# Side-chain replacements in a nanobody against an ArsR-type domain

The target is a bacterial protein containing an ArsR-type helix-turn-helix domain. The site combines a strand surface (K56, I58, F65, F66), adjoining loop residues (G22, G68, K69) and helical residues (Y19, Y21, K74, L77).

Target sequence: MIDKLFGSKNAGHILLYLYHYGEAHPRGIAKGLGISLSSVQNQLGRFEDTGVVVSKLIGNVRIYFFNGKFPITKHLLEILKIIHSSMSNEDKEELFRERLRPRRPGKPVIGRGQDD

Starting nanobody: QVQLQESGGGLVQPGGSLRLSCAASGLTYEILAMGWFRQAPGKEREFVAMISYVTNKTDYADSVKGRFTISRDNGKNTVYLQMDSLKPEDTAVYYCAASSLFLLSLFPEDMVDSWGQGTQVTVSS

The predicted pose of the binder on its target:
Amino acid sequence: MIDKLFGSKNAGHILLYLYHYGEAHPRGIAKGLGISLSSVQNQLGRFEDTGVVVSKLIGNVRIYFFNGKFPITKHLLEILKIIHSSMSNEDKEELFRERLRPRRPGKPVIGRGQDD
Amino acid sequence: QVQLQESGGGLVQPGGSLRLSCAASGLTYEILAMGWFRQAPGKEREFVAMISYVTNKTDYADSVKGRFTISRDNGKNTVYLQMDSLKPEDTAVYYCAASSLFLLSLFPEDMVDSWGQGTQVTVSS
Repeated sequence: MIDKLFGSKNAGHILLYLYHYGEAHPRGIAKGLGISLSSVQNQLGRFEDTGVVVSKLIGNVRIYFFNGKFPITKHLLEILKIIHSSMSNEDKEELFRERLRPRRPGKPVIGRGQDD
Repeated sequence: QVQLQESGGGLVQPGGSLRLSCAASGLTYEILAMGWFRQAPGKEREFVAMISYVTNKTDYADSVKGRFTISRDNGKNTVYLQMDSLKPEDTAVYYCAASSLFLLSLFPEDMVDSWGQGTQVTVSS
């Protein structure tokens, strides 16, 4: 997957998680990917050092975003879009474990097959 | 500097419709989201609607869901707000907003990089 392309442990999955949800706090990423909080924070710090992501304090929670002020970001987002759109629903459910439950009890899961 | 130019405001009767436009120029950053906020007299500015330029996903304040529709031109940095079934409580100055951040949820005010000057919408009999 994308981690092999970037050659860094969890780097690709963190980027893909952030793309899938749009924005995220480190604890949510760690829980969703099943990796340590310190690993997530270290990797987000590296992404922020490059400018590809930026963090903002919203309330008492630090949230990370892809940053369009960095010229490379738009190109990275196009790569992530291609990778994300090529994933099966089974692959998305496996990678983004928080989404295994139905969105609403007793209702169809909207976009289960094609929600992009 | 990114400059946002709103148009389409005015006076309308209750139940009427207006379509606001906002055109962006002077792009010094990649716009990844655009939206609309409004400020009624004596109130704080509040979120109305947003659209992601990455995914085209939209989001709305609860008070306007089902009545307002945000859209954009493909290939241009122009967004529209179609406002239907207007009520007196929709009276406000409407501000276009742009962000360099990839957003999928409600558009917090402190995530806005560029603001328009505002256009007045007045709903009265």

Residues are numbered sequentially along each chain, not by an antibody scheme. All structures and binding changes are computed predictions, not measurements. Each step makes replacements in the parent, the best design up to that point.

## 1. F102→V + L103→H

In the binder's CDR3, F102 lies against target Y19, G22, F66 and L77 and forms a backbone hydrogen bond with F66. Its neighbor L103 rests on target F65. The predicted binding verdict is much worse. The variant cannot be placed reliably, so its contacts are unknown. Both replacements give up hydrophobic surface, a plausible cause, but their effects cannot be separated.

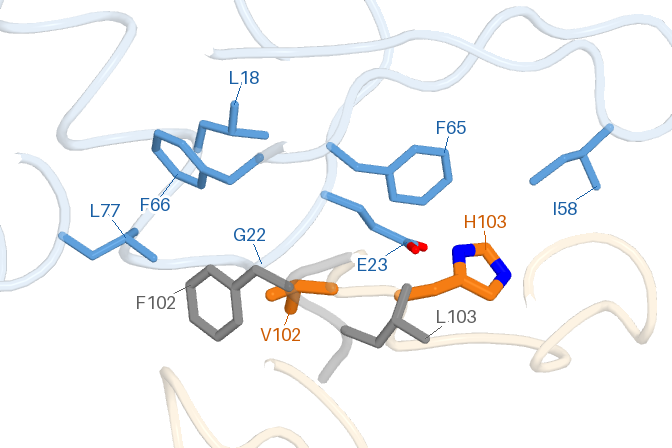
F102→V + L103→H near target G22, F65, F66 and L77, with old side chains gray, new ones orange and target residues blue. Dashes in these pictures mark polar contacts in a single prediction; the discussion ignores those that don't recur across predictions.

## 2. S105→K

Binder S105, in CDR3, has no consistent contact with the target. Once lysine is introduced, the nanobody is predicted to be neither a tighter nor a weaker binder. K105 only grazes target E23, apparently too little for the opposite charges to matter. The parent is kept.

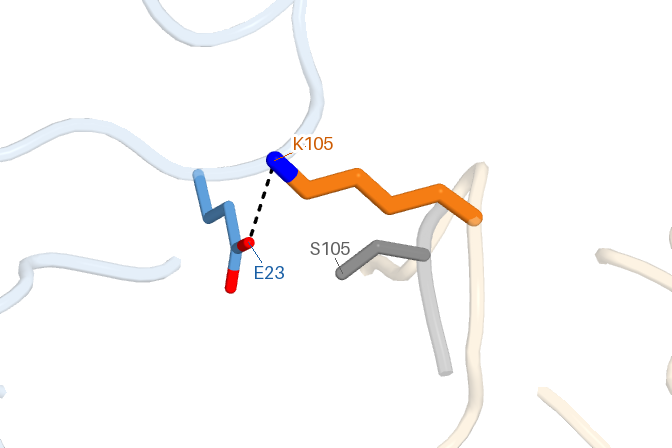
S105→K beside target E23.

## 3. P108→R

Binder P108, also in CDR3, makes no lasting contact with the target. Provided arginine is present, the binder's hold is expected to tighten greatly. R108 lies against target I58, and binder L106 gains a backbone hydrogen bond to target E23. The long side chain adds reach, and removing proline may let the loop settle closer. This variant becomes the parent.

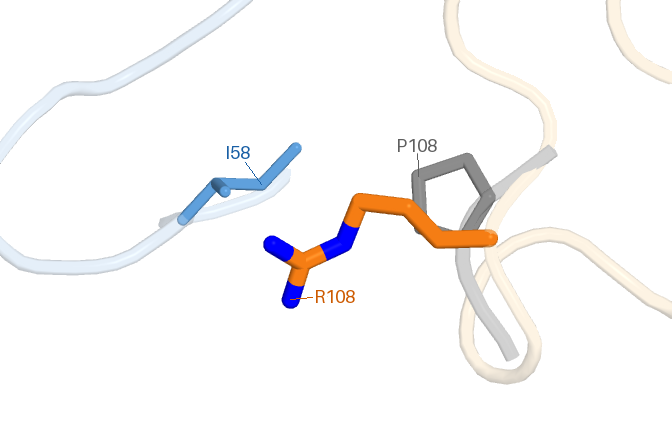
P108→R beside target I58.

## 4. L104→V

Binder L104, in CDR3, sits against target Y21 and G22. All told, the valine variant is predicted to bind about as well as the parent. The shorter V104 only brushes those residues, suggesting that close packing here contributes little. It is not carried forward.

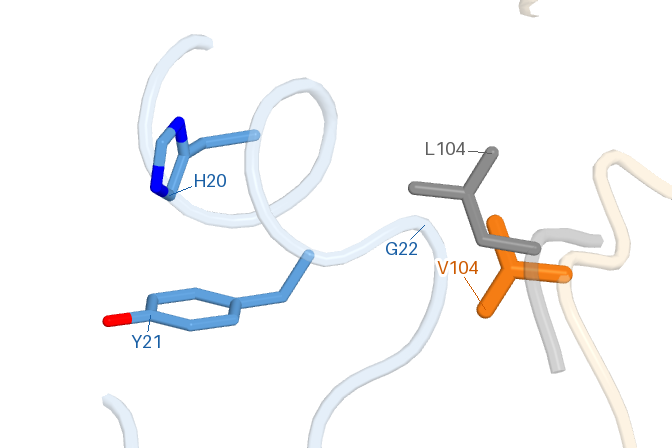
L104→V near target H20, Y21 and G22.

## 5. L103→R + M111→D

Binder L103 covers target F65, while M111, further along CDR3, spans target K56, I58 and F65. With both replaced, predicted binding worsens. Binder R103 and R108 form salt bridges with target E23, and D111 forms one with target K56. However, the old packing at 103 and 111 disappears, as do hydrogen bonds from binder S105 and L106 to E23. Exposed charge pairs probably compensate poorly for uncovering a hydrophobic surface.

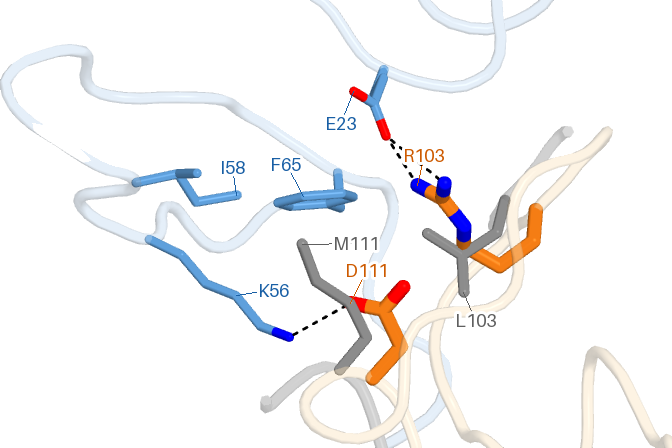
L103→R + M111→D among target E23, K56, I58 and F65.

## 6. T55→M + S100→W

Binder T55, in CDR2, makes marginal contact with target Y19. S100, in CDR3, fits against target G68 and K69 and bonds backbone to backbone with G68. Once the pair is introduced, the nanobody becomes a far weaker binder in the prediction. No dependable arrangement of the complex emerges. Tryptophan may be too large for such a close approach, although methionine could also contribute.

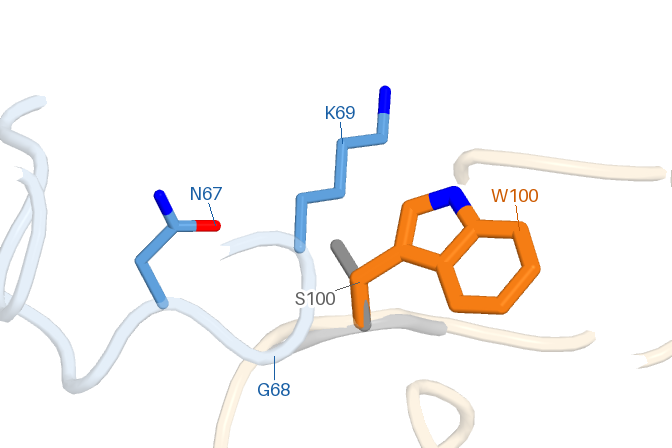
S100→W beside target N67, G68 and K69.

## 7. L103→I + R108→Y

Binder L103 contacts target F65, and R108 contacts target I58. With these replacements present, the hold on the target is expected to stay about the same. I103 and Y108 keep the respective contacts, although the bond from binder L106 to target E23 is lost. Position 108 therefore seems not to require a positive charge. The parent is retained.

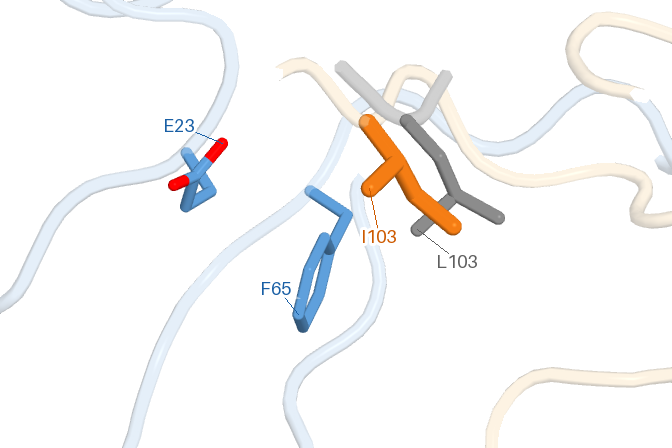
L103→I near target E23 and F65.

## 8. F102→I + S105→T

Binder F102 occupies the patch formed by target Y19, G22, F66 and L77, and in this parent S105 hydrogen-bonds to target E23. All told, the variant is predicted to bind far more weakly. Its position on the target is uncertain. As in step 1, a smaller, branched side chain replaces the ring at 102, making that the likelier cause, though neither step isolates it.

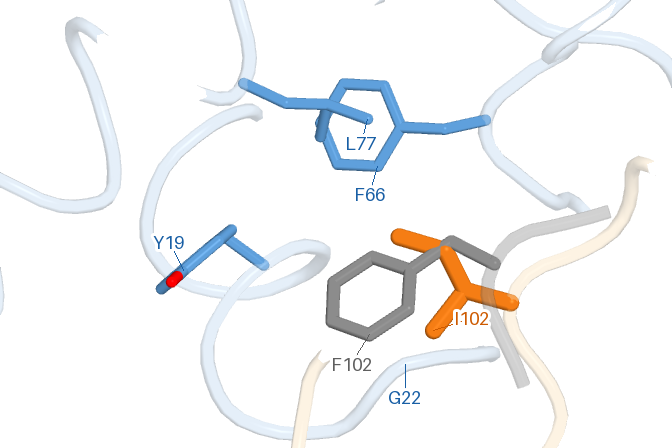
F102→I among target Y19, G22, F66 and L77.

## 9. E30→R

Binder E30, in CDR1, forms a salt bridge with target K74 and a backbone hydrogen bond with target G68. The computed verdict on binding is much worse. R30 still touches K74, but both bonds are gone and the nanobody shifts. Binder L32 leaves target L77, and M111 leaves target I58. Placing a positive charge beside lysine probably dislodges this edge of the interface.

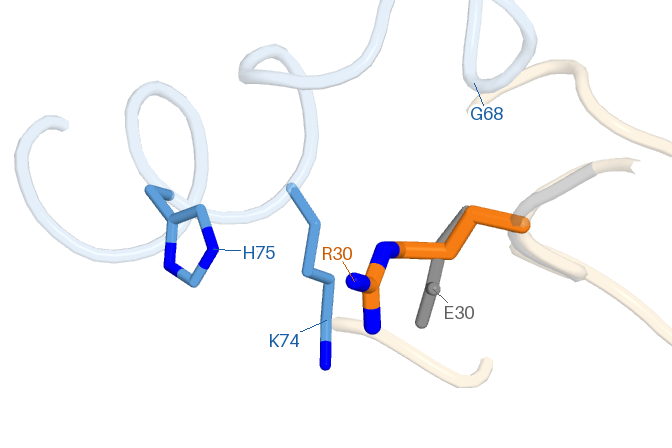
E30→R near target G68, K74 and H75, with the parent laid onto the variant's pose.

## 10. S105→K

This replacement recurs in the R108 parent, where binder S105 hydrogen-bonds to target E23. Once lysine is introduced, predicted binding is essentially unchanged. K105 makes only glancing contact with E23, so the serine's bond appears dispensable. The parent stays as it is.

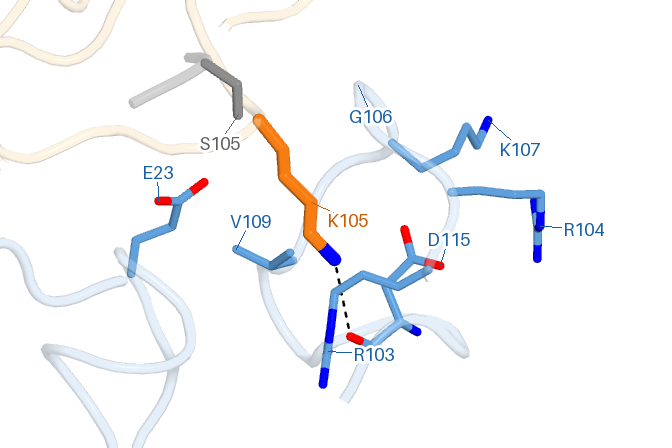
S105→K with target E23 and residues near the target's C-terminus, including R103, R104 and K107.

## 11. L32→P + V54→I

Binder L32, in CDR1, lies against target G68 and L77. Binder V54, in CDR2, touches target Y19. With both replacements present, the hold is expected to loosen sharply. The prediction yields no trustworthy placement. Proline could distort CDR1 and remove the leucine's packing, but this step alone cannot assign the loss.

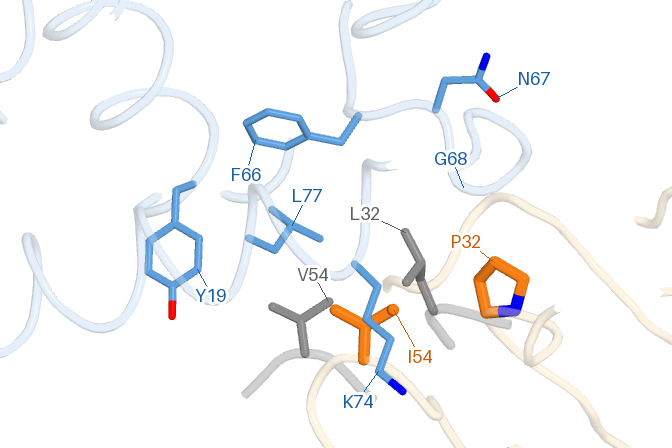
L32→P + V54→I near target Y19, G68, K74 and L77.

## 12. V54→I + S105→K

Binder V54 rests on target Y19, and S105 bonds to target E23. All told, this variant is predicted to bind more strongly, and it becomes the parent. I54 packs against target L77, E78 and K81, with a backbone hydrogen bond to K81, while binder T55 takes over the Y19 contact. K105 has no consistent partner.

Because S105→K alone makes little difference in step 10, the gain probably comes from isoleucine reaching the target helix. That also points to proline as the problem in step 11.

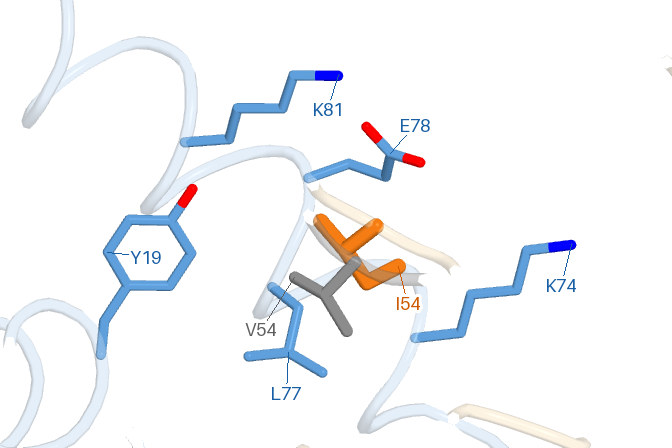
V54→I near target Y19, L77, E78 and K81.

## 13. F102→Y + L104→V

Binder F102 contacts target Y19, G22, F66 and L77, and L104 contacts target Y21 and G22. The predicted binding verdict is worse. Both new residues keep these contacts, and Y102 adds a hydrogen bond to the backbone of Y19. Elsewhere, binder L32 loses target L77, and I54 loses its packing with target E78 and K81. Since L104→V is tolerated in step 4, tyrosine is the likelier cause.

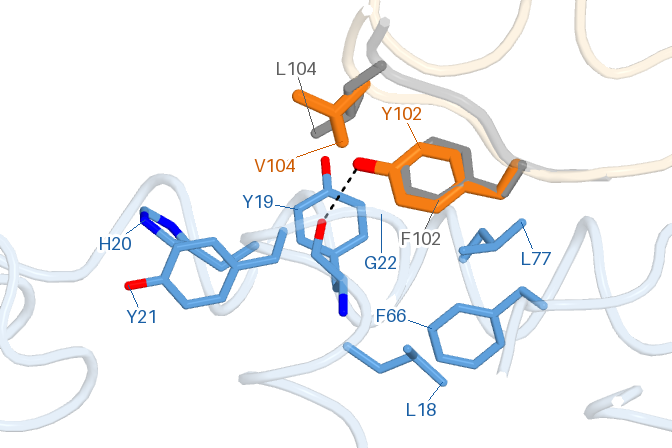
F102→Y + L104→V near target Y19, Y21, G22, F66 and L77.

## 14. L103→Y + D113→E

Binder L103 sits on target F65, and D113, late in CDR3, forms a salt bridge with target K69. Once both are replaced, the nanobody is expected to be a much weaker binder. Y103 and E113 preserve those interactions, and binder M111 gains contacts, but binder E30, L32 and I54 lose packing with target K74, L77 and E78, respectively. The larger side chains may tilt the binder away from that helix, though the contacts explain the size of the drop poorly.

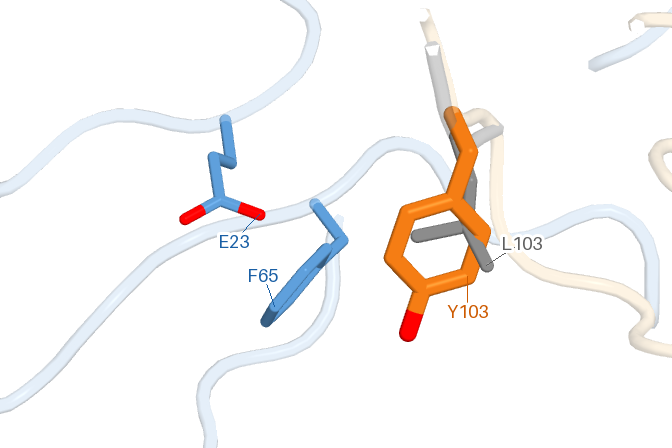
L103→Y near target E23 and F65.

## 15. F102→Y

Binder F102, bordered by target Y19, G22, F66 and L77, is now replaced on its own. Provided tyrosine is present, the modelled hold loosens. Y102 again bonds to the backbone of Y19, and binder I54 again loses packing with target E78 and K81. The added hydroxyl thus suffices for a decline, perhaps by nudging CDR2 off the helix.

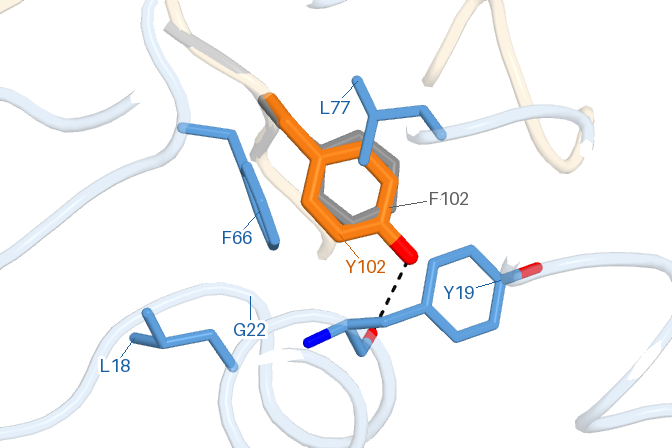
F102→Y among target L18, Y19, G22, F66 and L77.

## 16. L101→E + L104→Y

In CDR3, binder L101 lies against target K56 and F65, and L104 against target Y21 and G22. All told, the variant is predicted to bind far more weakly. No binding mode can be assigned with confidence. A carboxylate would suit F65 poorly despite the nearby lysine, but tyrosine may share responsibility.

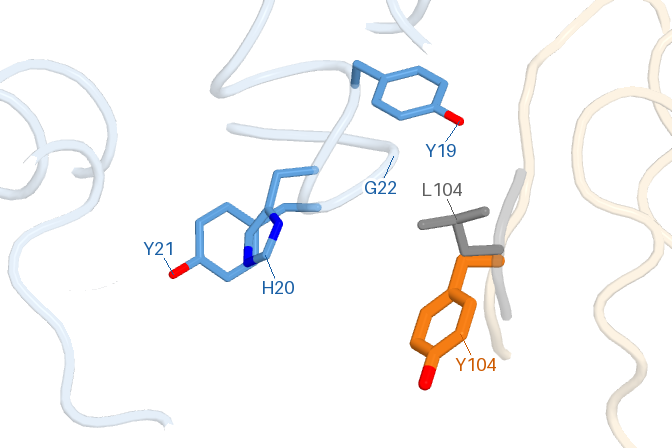
L104→Y near target Y19, Y21 and G22, with the variant laid onto the parent's pose.

## 17. L104→Y

Binder L104, which touches target Y21 and G22, is replaced alone. By the prediction, binding worsens. Y104 keeps both contacts and adds a hydrogen bond to the backbone of target Y19, so the contacts do not explain the loss. The decline is smaller than in step 16, suggesting that L101→E adds a penalty there.

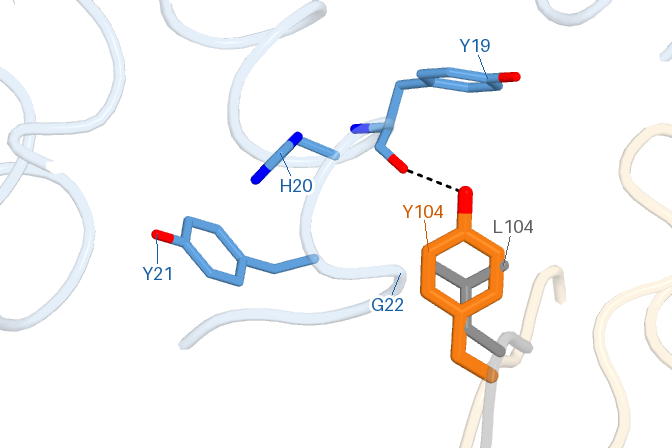
L104→Y near target Y19, H20, Y21 and G22.

## Best design

The best design is that of step 12, carrying V54→I + S105→K + P108→R. It is predicted to bind far better than the starting nanobody, with a confidently modelled interface. In this complex, binder R108 forms a salt bridge with target E23, and binder D110 makes a backbone hydrogen bond to target K56.

Final sequence: QVQLQESGGGLVQPGGSLRLSCAASGLTYEILAMGWFRQAPGKEREFVAMISYITNKTDYADSVKGRFTISRDNGKNTVYLQMDSLKPEDTAVYYCAASSLFLLKLFREDMVDSWGQGTQVTVSS

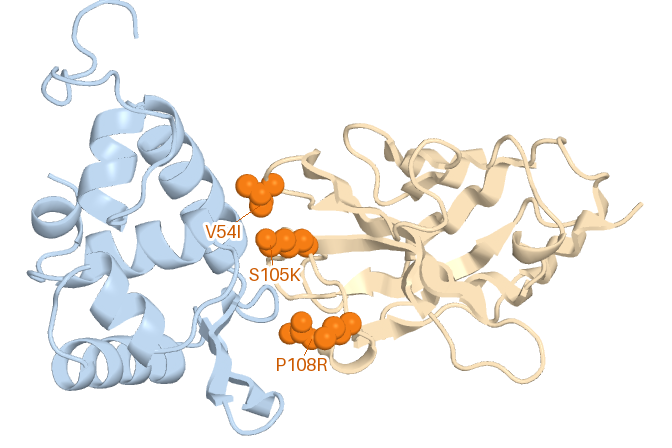
The final complex, with the target pale blue, the binder pale orange and side chains that differ from the start as orange spheres.

## What the target wants from a binder

The predictions favor a hydrophobic CDR3 core. Phenylalanine at binder 102 suits the patch of target Y19, G22, F66 and L77, while L101, leucine or isoleucine at 103, and M111 cover target F65. Beside this core, they favor acidic E30 and D113 facing target K74 and K69, small S100 against target G68, and L32 and I54 against the helix bearing target L77. Position 108 does better with a long side chain than with proline, and there is latitude for valine at 104 and lysine at 105.

The predictions disfavor arginine at binder 30 and tyrosine at 102 or 104. Evidence from paired replacements also argues against smaller branched residues at 102, proline at 32, bulk at 100, charges over target F65, and L103→Y combined with D113→E. On this surface, an extra hydrogen bond or salt bridge appears to be worth less than preserving the packing around it.